User: Which surface of the heme ABC exporter ATP-binding protein CcmA, from Myxococcota, does this 63-residue minibinder cover?

Target: MAADFEQVSVKRLVKTYGTTRALRGVSHSFCAGEITHLEGENGSGKSTLLRLMALLGRPTSGEIYFGDEPASEPQRFRAQIGYSGHEPMVYPDLSARENLDLFARFYGYRDKEERLKRLARLEELLGHGAYLGRPARTYSRGQLQRLSLGRALLHSPRLLLLDEPTNGLDREGLERLGRILDQERARGAIILLVTHDERFASAVCDRRIRIHHGKILDADAAPGP

Starting binder: MSEKLKRMTPLEQLLEVQRNPNYTFEEAVEVVKNSLSVSPDDPDADDIVRYHAQDLYDEFVAR

Here is the predicted structure of the unmutated complex.
């Protein structure tokens, strides 16, 4: 059954890698229809928080909740999570079309016509070049970023986690990303955005939280309309 | 990885493991590890690989 939740909460979330405490007790709730800018210095725990919320790792202690349900059965929620991180996490020997078709199958789209509709939607959102016929190992960094973003959006997830999606984008790319985020917000997605582009973040985000040395220092709304 | 899988292209390996319930989860892990773009130096690499292998494995089990 598809998960249905209006918020994701993390409670006293701790993550340790050997002797390094990447997260030192993070508690926060992220709500549907809001884009949250997660800011902080490199090494503050931003990427670690996103990875844990994407269920790509296990916290050392603490809890993650999708609505009122703990993340104890992560397979129930994986199809409702879109994640684009520093590593593209794609299959480099496959083309963009082959990658996206494979991921669509993983998300449960077993009907070929439905998969084709999803890919066509992504082409409109991401631009024509997202469906290059060459193996992904031949792509530029920007092309890999677009494919990674396509993977994150393909299944219209309830939770969208984007780590530096603005890197390397020109003005047209930033405007396109902004439109994508507006559409996902309007659809009711819960969106976390890590970006160093303060101008972009101020323009699109509803909330801002700052992480410092693995802890949230403060939280406030992003500049309003 | 089985000798049969080693003779296949990356796409063939992924499809073969997806379609055939006789492959184990650890064989799916091996295919993903050899196919997915993730740095072996990433401290979460094993978790990431296993996450993607579970998606591949659950896909054919659900059939």
């Amino acid at each position: 059954m598809a998960a249905d939740f209006e918020q994701v909460s993390v409670k006293r979330l701790v993550k340790t890698y050997g002797t390094t405490r990447a997260l030192r007790g993070v508690s926060h709730s992220f709500c549907a229809g809001e884009i949250t800018h997660l800011e902080g210095e490199n090494g503050s725990g931003k990427s670690t928080l996103l990875r844990l919320m994407a269920l790509l790792g296990r916290p050392t202690s603490g809890e993650i909740y999708f609505g009122d349900e703990p993340a104890s059965e992560p397979q129930r929620f994986r199809a409702q999570i879109g994640y684009s991180g520093h590593e593209p996490m794609v299959y480099p020997d496959l083309s963009a079309r082959e990658n996206l078709d494979l991921f669509a199958r993983f998300y449960g789209y077993r009907d070929k016509e439905e998969r084709l509709k999803r890919l066509a939607r992504l082409e409109e959102l991401l631009g024509h070049g997202a469906y290059l016929g060459r193996p992904a190992r031949t792509y530029s960094r920007g092309q890999l970023q677009r494919l990674s973003l396509g993977r994150a959006l393909l299944h219209s997830p309830r939770l969208l986690l984007l780590d530096e999606p603005t890197n390397g984008l020109d003005r047209e790319g930033l405007e396109r990303l902004g439109r994508i985020l507006d559409q996902e917000r309007a659809r009711g997605a819960i969106i976390l955005l890590v970006t160093h582009d303060e101008r972009f973040a101020s323009a699109v985000c509803d909330r801002r939280i700052r992480i410092h040395h693995g802890k949230i220092l403060d939280a406030d709304a992003a500049p309003g309309p | 990885m089985s000798e049969k899988l080693k003779r296949m292209t990356p796409l063939e390996q992924l499809l073969e493991v997806q379609r055939n319930p006789n492959y184990t989860f650890e064989e799916a892990v091996e295919v993903v590890k050899n196919s997915l773009s993730v740095s072996p130096d990433d401290p979460d690499a094993d978790d990431i690989v296993r996450y993607h292998a579970q998606d591949l494995y659950d896909e054919f089990v659900a059939r």

Expert: It covers a patch of loops and helices. The target's loop from E87 to L94 lies near nonpolar L55, L56, L102 and F106, with Y17 and the positively charged R51, R58, R78 and R110 around them. All structures and binding outcomes here come from computation, not from experiment.

User: Binder S35 rests on target Y91, while binder loop residue D42 forms a salt bridge with target R51 but sits near the like-charged E87. Is S35I/D42H likely to strengthen binding?

Expert: No, it probably weakens it. I35 still touches target Y91, and H42 lies against R51 and E87. Losing the salt bridge or adding bulk at 35 could be responsible, but this mutant cannot separate them.

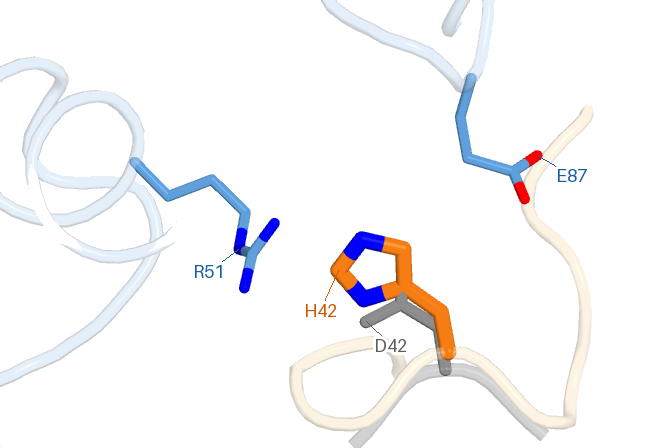
D42H beside target R51 and E87, with the old side chain gray, the new one orange and target residues blue. Each close-up shows one of several predicted models, with close polar atoms joined by dashes; a bond that most other predictions lack is treated as absent in the text.

User: With those same starting contacts, is S35T/D42M a stronger or weaker binder than the starting design?

Expert: Far stronger, by prediction, and it becomes the best design so far. T35 stays on target Y91, M42 packs against E87 and M89, and binder S37 gains a backbone hydrogen bond with target M89. Methionine may replace repulsion with useful packing. Histidine also removed the negative charge, though, so that is not the whole story, and T35 may contribute.

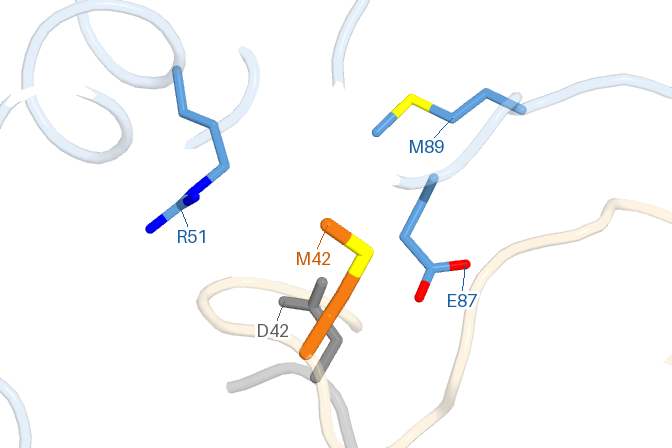
D42M with target R51, E87 and M89.

User: In binder helix 4, Y51 touches target L55, L56 and R78, and D55 pairs with R78 and touches F106. Does Y51L/D55M give better affinity than the best design so far?

Expert: No, predicted affinity is far poorer. Binder L51 retains only target R78, and M55 touches R78 and F106 without a salt bridge. Either the lost ring or the lost charge could explain it.

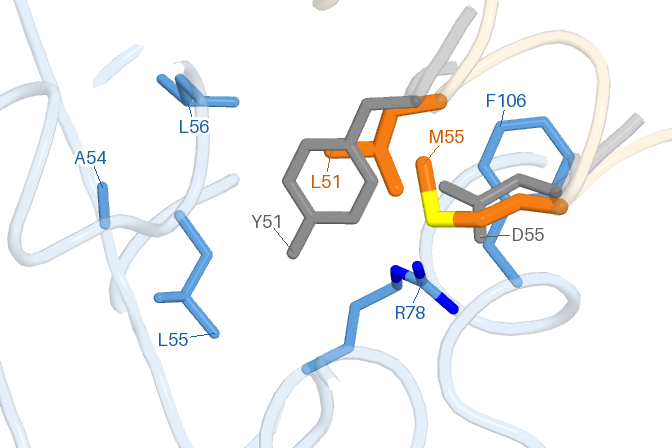
Y51L/D55M with target L55, L56, R78 and F106.

User: Binder D58 hydrogen-bonds to target Q75, and binder F60 lies on target L102 and R105. Hypothetically, would D58N/F60S make binding worse or better?

Expert: Neither, in the prediction, so it is not kept. Binder N58 only grazes target Q75, and S60 has no lasting contact. Both original interactions seem dispensable, unless the changes offset each other.

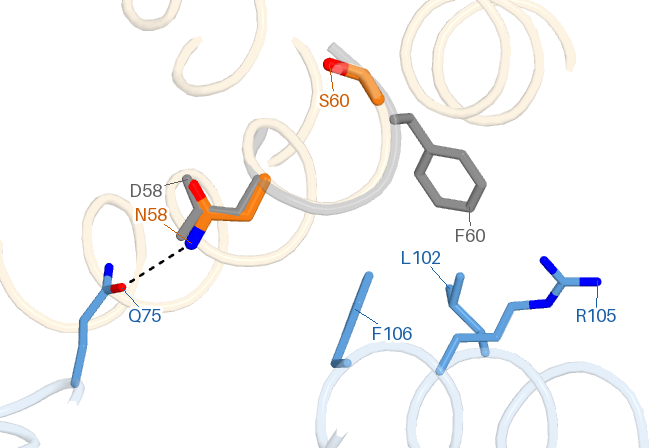
D58N/F60S with target Q75, L102, R105 and F106.

User: Binder I48 sits against target L56 and M89, and binder Q54 brushes target Q75 and R78. Quick question: does I48M/Q54H improve binding?

Expert: No, it is predicted to bind much worse. M48 keeps both partners and reaches target R51, while H54 remains marginal. Binder S37 loses its backbone hydrogen bond with target M89. Perhaps the longer methionine unsettles the fit, but neither change is isolated.

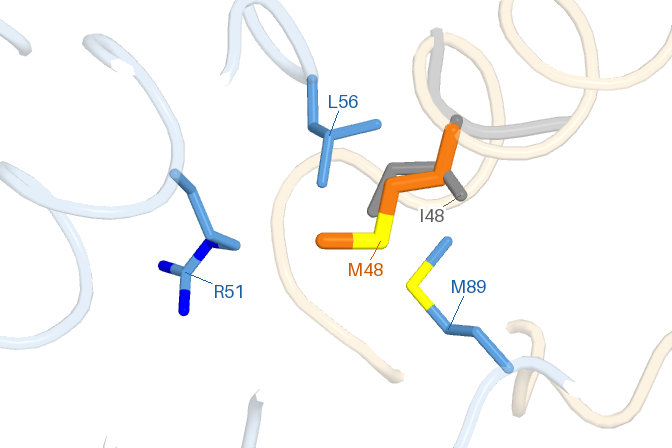
I48M with target R51, L56 and M89.

User: Binder P43 lies on target Y17 and R51, and D55 still pairs with target R78. Is P43W/D55T likely to strengthen binding?

Expert: No, it probably weakens it greatly. The mutant has no reliably predicted placement, so its contacts are unknown. Replacing a rigid loop proline with a large ring could hurt, as could removing the charge at 55.

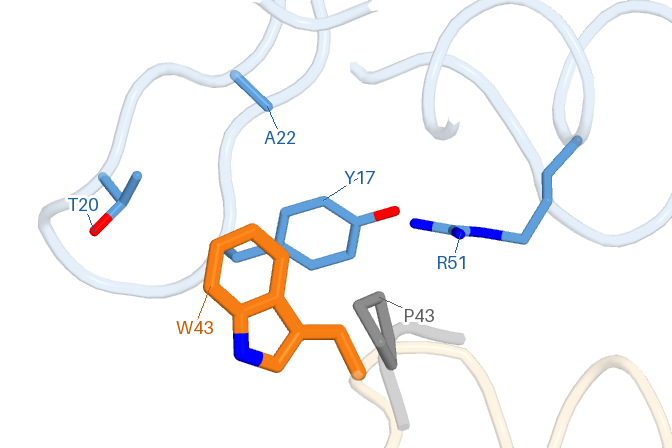
P43W with target Y17, T20, A22 and R51.

User: Binder Q18 has no persistent contact, and binder loop residue L36 covers target M89, V90 and Y91. Is Q18M/L36F stronger or weaker?

Expert: Stronger, as modelled, and it is now the best design so far. F36 keeps those partners and adds target F103, while M18 grazes target L102. The ring plausibly fills this nonpolar site more fully, although M18 may share the credit. The gain comes despite losing the backbone bond between binder S37 and target M89.

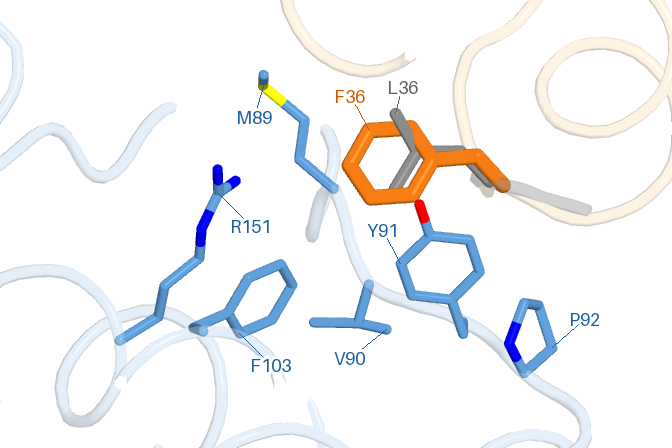
L36F with target M89, V90, Y91 and F103.

User: Binder D47, in helix 4, forms a salt bridge with target R58. Does D47Q give better affinity?

Expert: No, expected affinity is about equal, and D47 stays. Glutamine packs along target L56, G57 and R58 and hydrogen-bonds to the R58 backbone, which may make up for the lost charge pair.

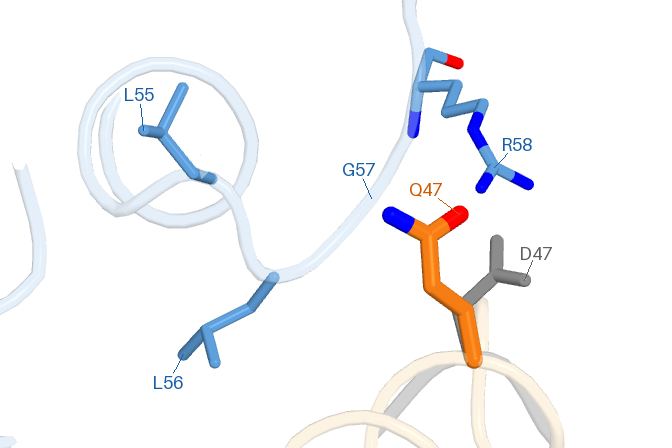
D47Q with target L56, G57 and R58.

User: Binder loop residue D44 pairs with target K15 and R51 and hydrogen-bonds to Y17. Binder F60 rests on target L102 and R105. Would D44Q/F60Y make binding worse or better?

Expert: Much worse, by prediction. Q44 only skims its neighbors, Y60 loses steady contact, and binder D47 no longer pairs with target R58. Since an earlier mutant tolerated losing F60's contacts, suspicion falls on the broken polar network around 44, without proof.

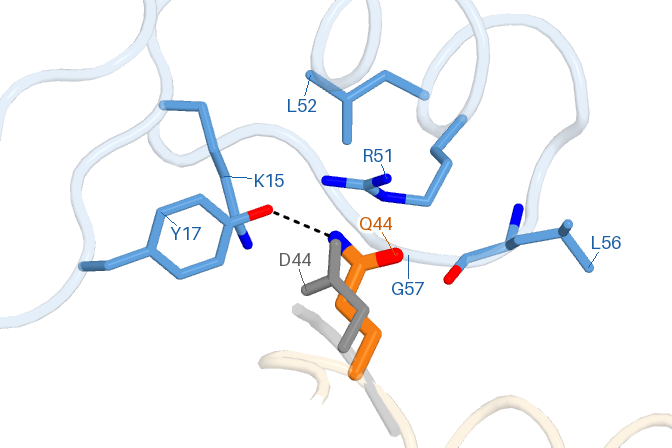
D44Q with target K15, Y17, R51 and G57.

User: Binder Y51 touches target L55, L56 and R78. Does Y51L alone make it bind better?

Expert: No, predicted binding stays about the same, and Y51 remains. Leucine still reaches target L56 and R78, though the salt bridges from binder D44 to target R51 and from binder D47 to target R58 drop out. The ring appears optional. That points to D55M in the failed Y51L/D55M mutant, although the background differed.

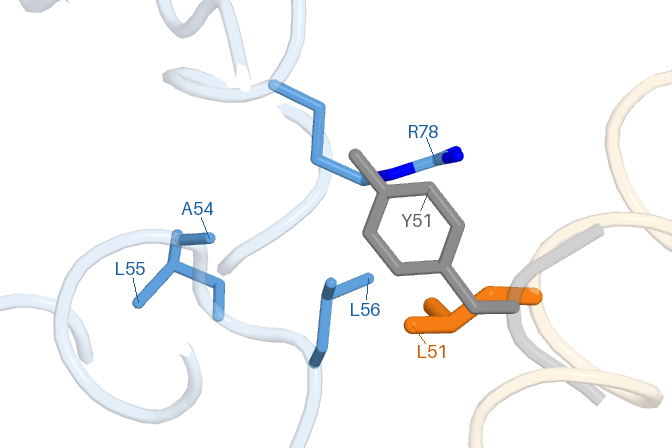
Y51L with target L55, L56 and R78.

User: Binder M18 is just within reach of target L102, and Y51 has the same partners as before. Is M18K/Y51W likely to strengthen binding?

Expert: No, it probably weakens it a great deal. K18 makes no stable contact, and W51 keeps target L56 and R78 but loses L55. Leucine lost that contact harmlessly, so tryptophan's bulk or a charge near nonpolar target L102 is a likelier cause.

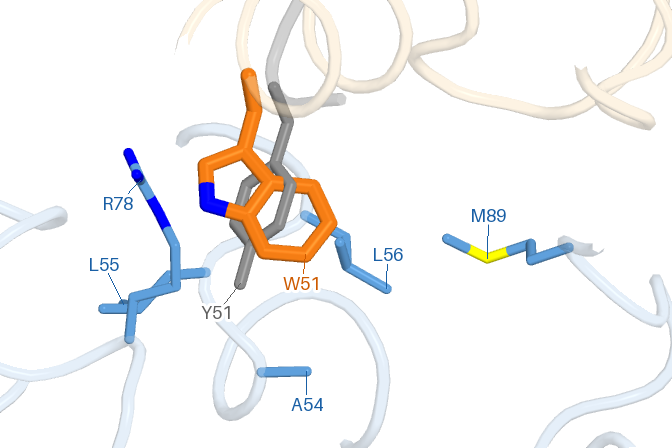
Y51W with target L55, L56, R78 and M89.

User: Binder V61, late in helix 4, has no regular contact with the target. Is V61I stronger or weaker?

Expert: Stronger in the prediction, making it the best design so far. I61 also stays clear of the target, but binder H52 now packs against target R151. A subtle shift of the helix is possible, though the contacts do not establish a cause.

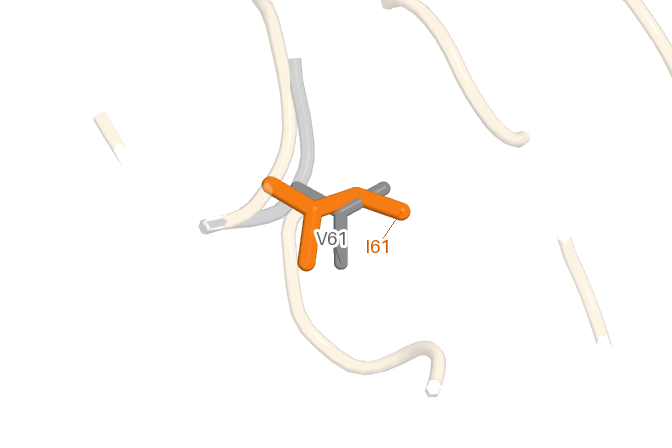
V61I, with no target residue close enough to be drawn.

User: L14, in binder helix 2, nestles against target Y91 and L94. Does L14Y give better affinity?

Expert: No, computed affinity is far poorer. Tyrosine leaves both partners for target L102. In helix 4, binder I48, H52 and L56 lose target M89, R151 and F106, respectively. The larger side chain seems to fit badly and disturb how the whole binder sits.

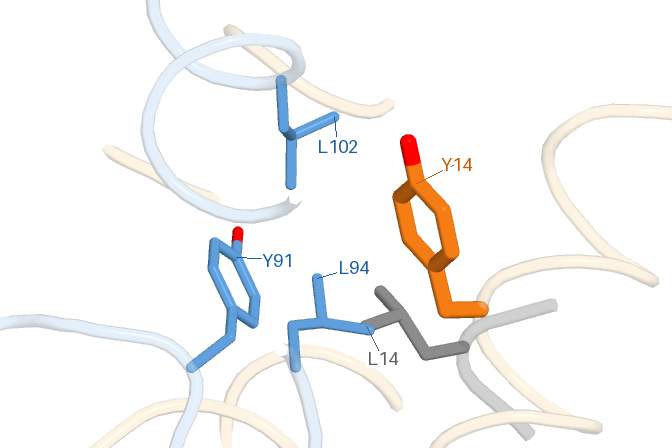
L14Y with target Y91, L94 and L102.

User: Binder M42 now leans on target E87. Hypothetically, would M42F make binding worse or better?

Expert: Neither, as modelled, so M42 stays. The ring touches target R51, E87 and M89, while binder D44 loses its salt bridge to target R51. The added packing and lost pairing may cancel.

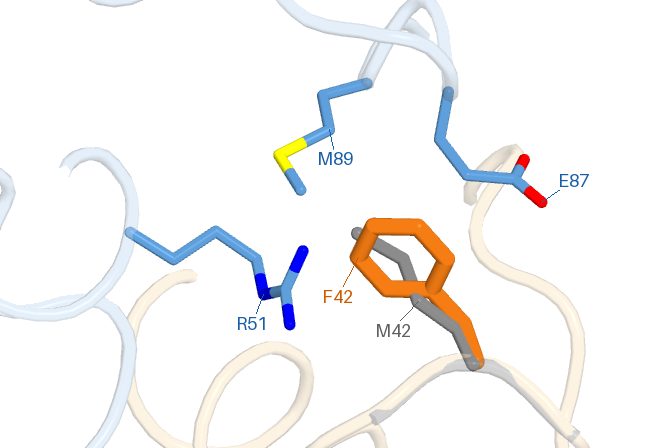
M42F with target R51, E87 and M89.

User: Binder L14 sits on target Y91 and L94, and binder F60 on target L102 and R105. Does L14V/F60W improve binding?

Expert: No, it is predicted to bind far worse, and no dependable pose emerges. Valine may be too short where tyrosine seemed too large, or tryptophan may crowd the end of helix 4.

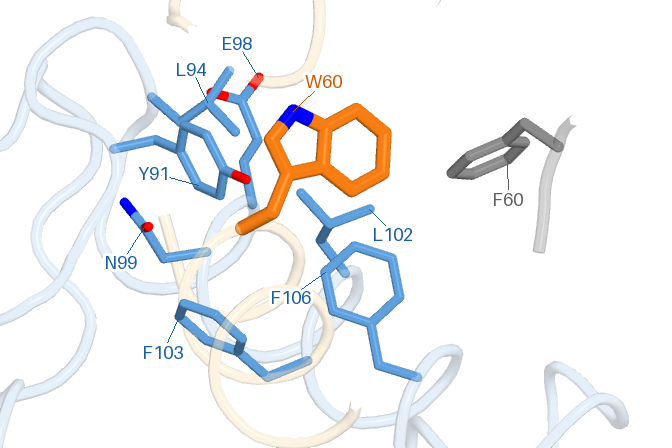
F60W laid onto the earlier design's pose, with target Y91, L94, L102, F103 and F106.

User: Binder D55 pairs with target R78, binder E59 pairs with target R105 and R110, and both touch target F106. Is D55H/E59D likely to strengthen binding?

Expert: No, it probably weakens it sharply. Both new residues keep only target F106. Histidine lacks the negative charge, and aspartate is presumably too short to reach the arginines. Every mutant replacing D55 fares badly, though each carries another change.

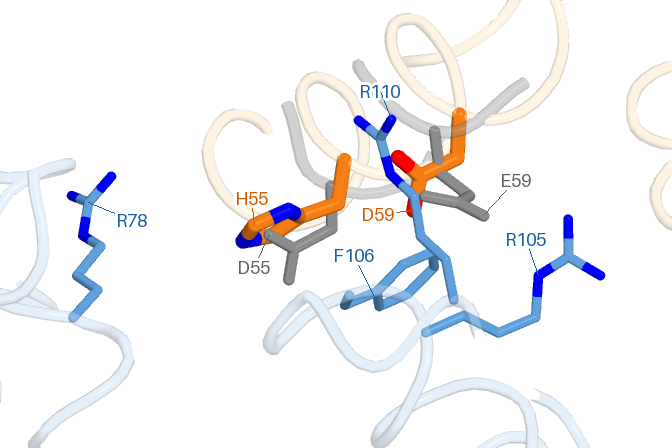
D55H/E59D with target R78, R105, F106 and R110.

User: Binder Y51 touches target L55 and L56 and has a backbone hydrogen bond involving R78. Binder F60 again lies on target L102 and R105. Is Y51F/F60M stronger or weaker?

Expert: Weaker, by prediction. F51 loses target L55 and the hydrogen bond, and M60 holds no steady contact. Similar losses were tolerated in separate mutants, so the contacts do not fully explain this one.

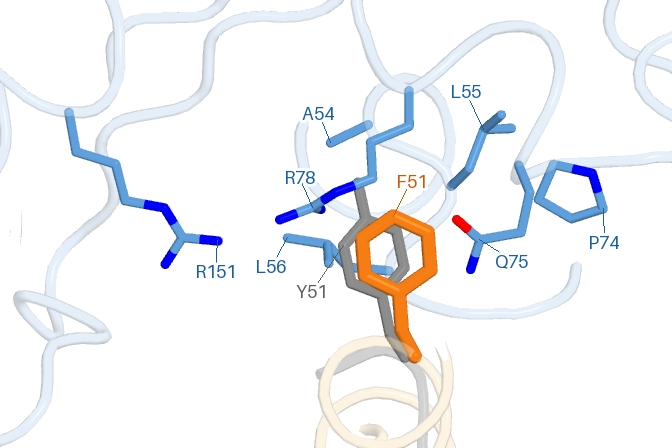
Y51F with target L55, L56, Q75 and R78.

User: Which design comes out best overall?

Expert: The one carrying Q18M/S35T/L36F/D42M/V61I, which is predicted to bind far better than the start, with a confidently modelled interface.

Final binder: MSEKLKRMTPLEQLLEVMRNPNYTFEEAVEVVKNTFSVSPDMPDADDIVRYHAQDLYDEFIAR

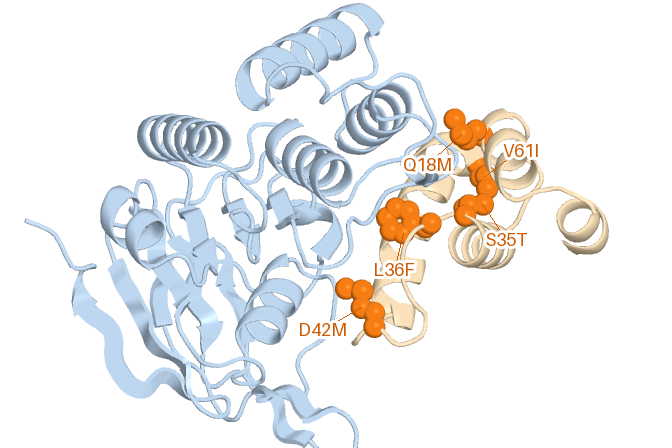
The final complex, with the target pale blue, the binder pale orange and the side chains that differ from the start as orange spheres.

User: What does this target want from a binder?

Expert: The predictions favor well-fitted nonpolar side chains around the target's M89 to L94 stretch: leucine at binder 14, phenylalanine at 36 and isoleucine at 48, with binder S37 hydrogen-bonding to the target backbone. Methionine or phenylalanine suits 42. T35 and M18 arrive only in paired changes, and I61 helps without direct contact.

Around that core, they favor acidic residues facing the target's positive charges: binder D44 toward target K15 and R51, D55 toward R78, and E59 toward R105 and R110. This evidence also comes from paired changes. Not every charge matters, since glutamine serves at binder 47, and 51 accepts leucine as well as tyrosine.

The clearest thing to avoid is tyrosine at binder 14. The predictions also caution against shortening 14 or 59, removing the charge at 44 or 55, and placing tryptophan at 43, 51 or 60, though none of these is tested alone.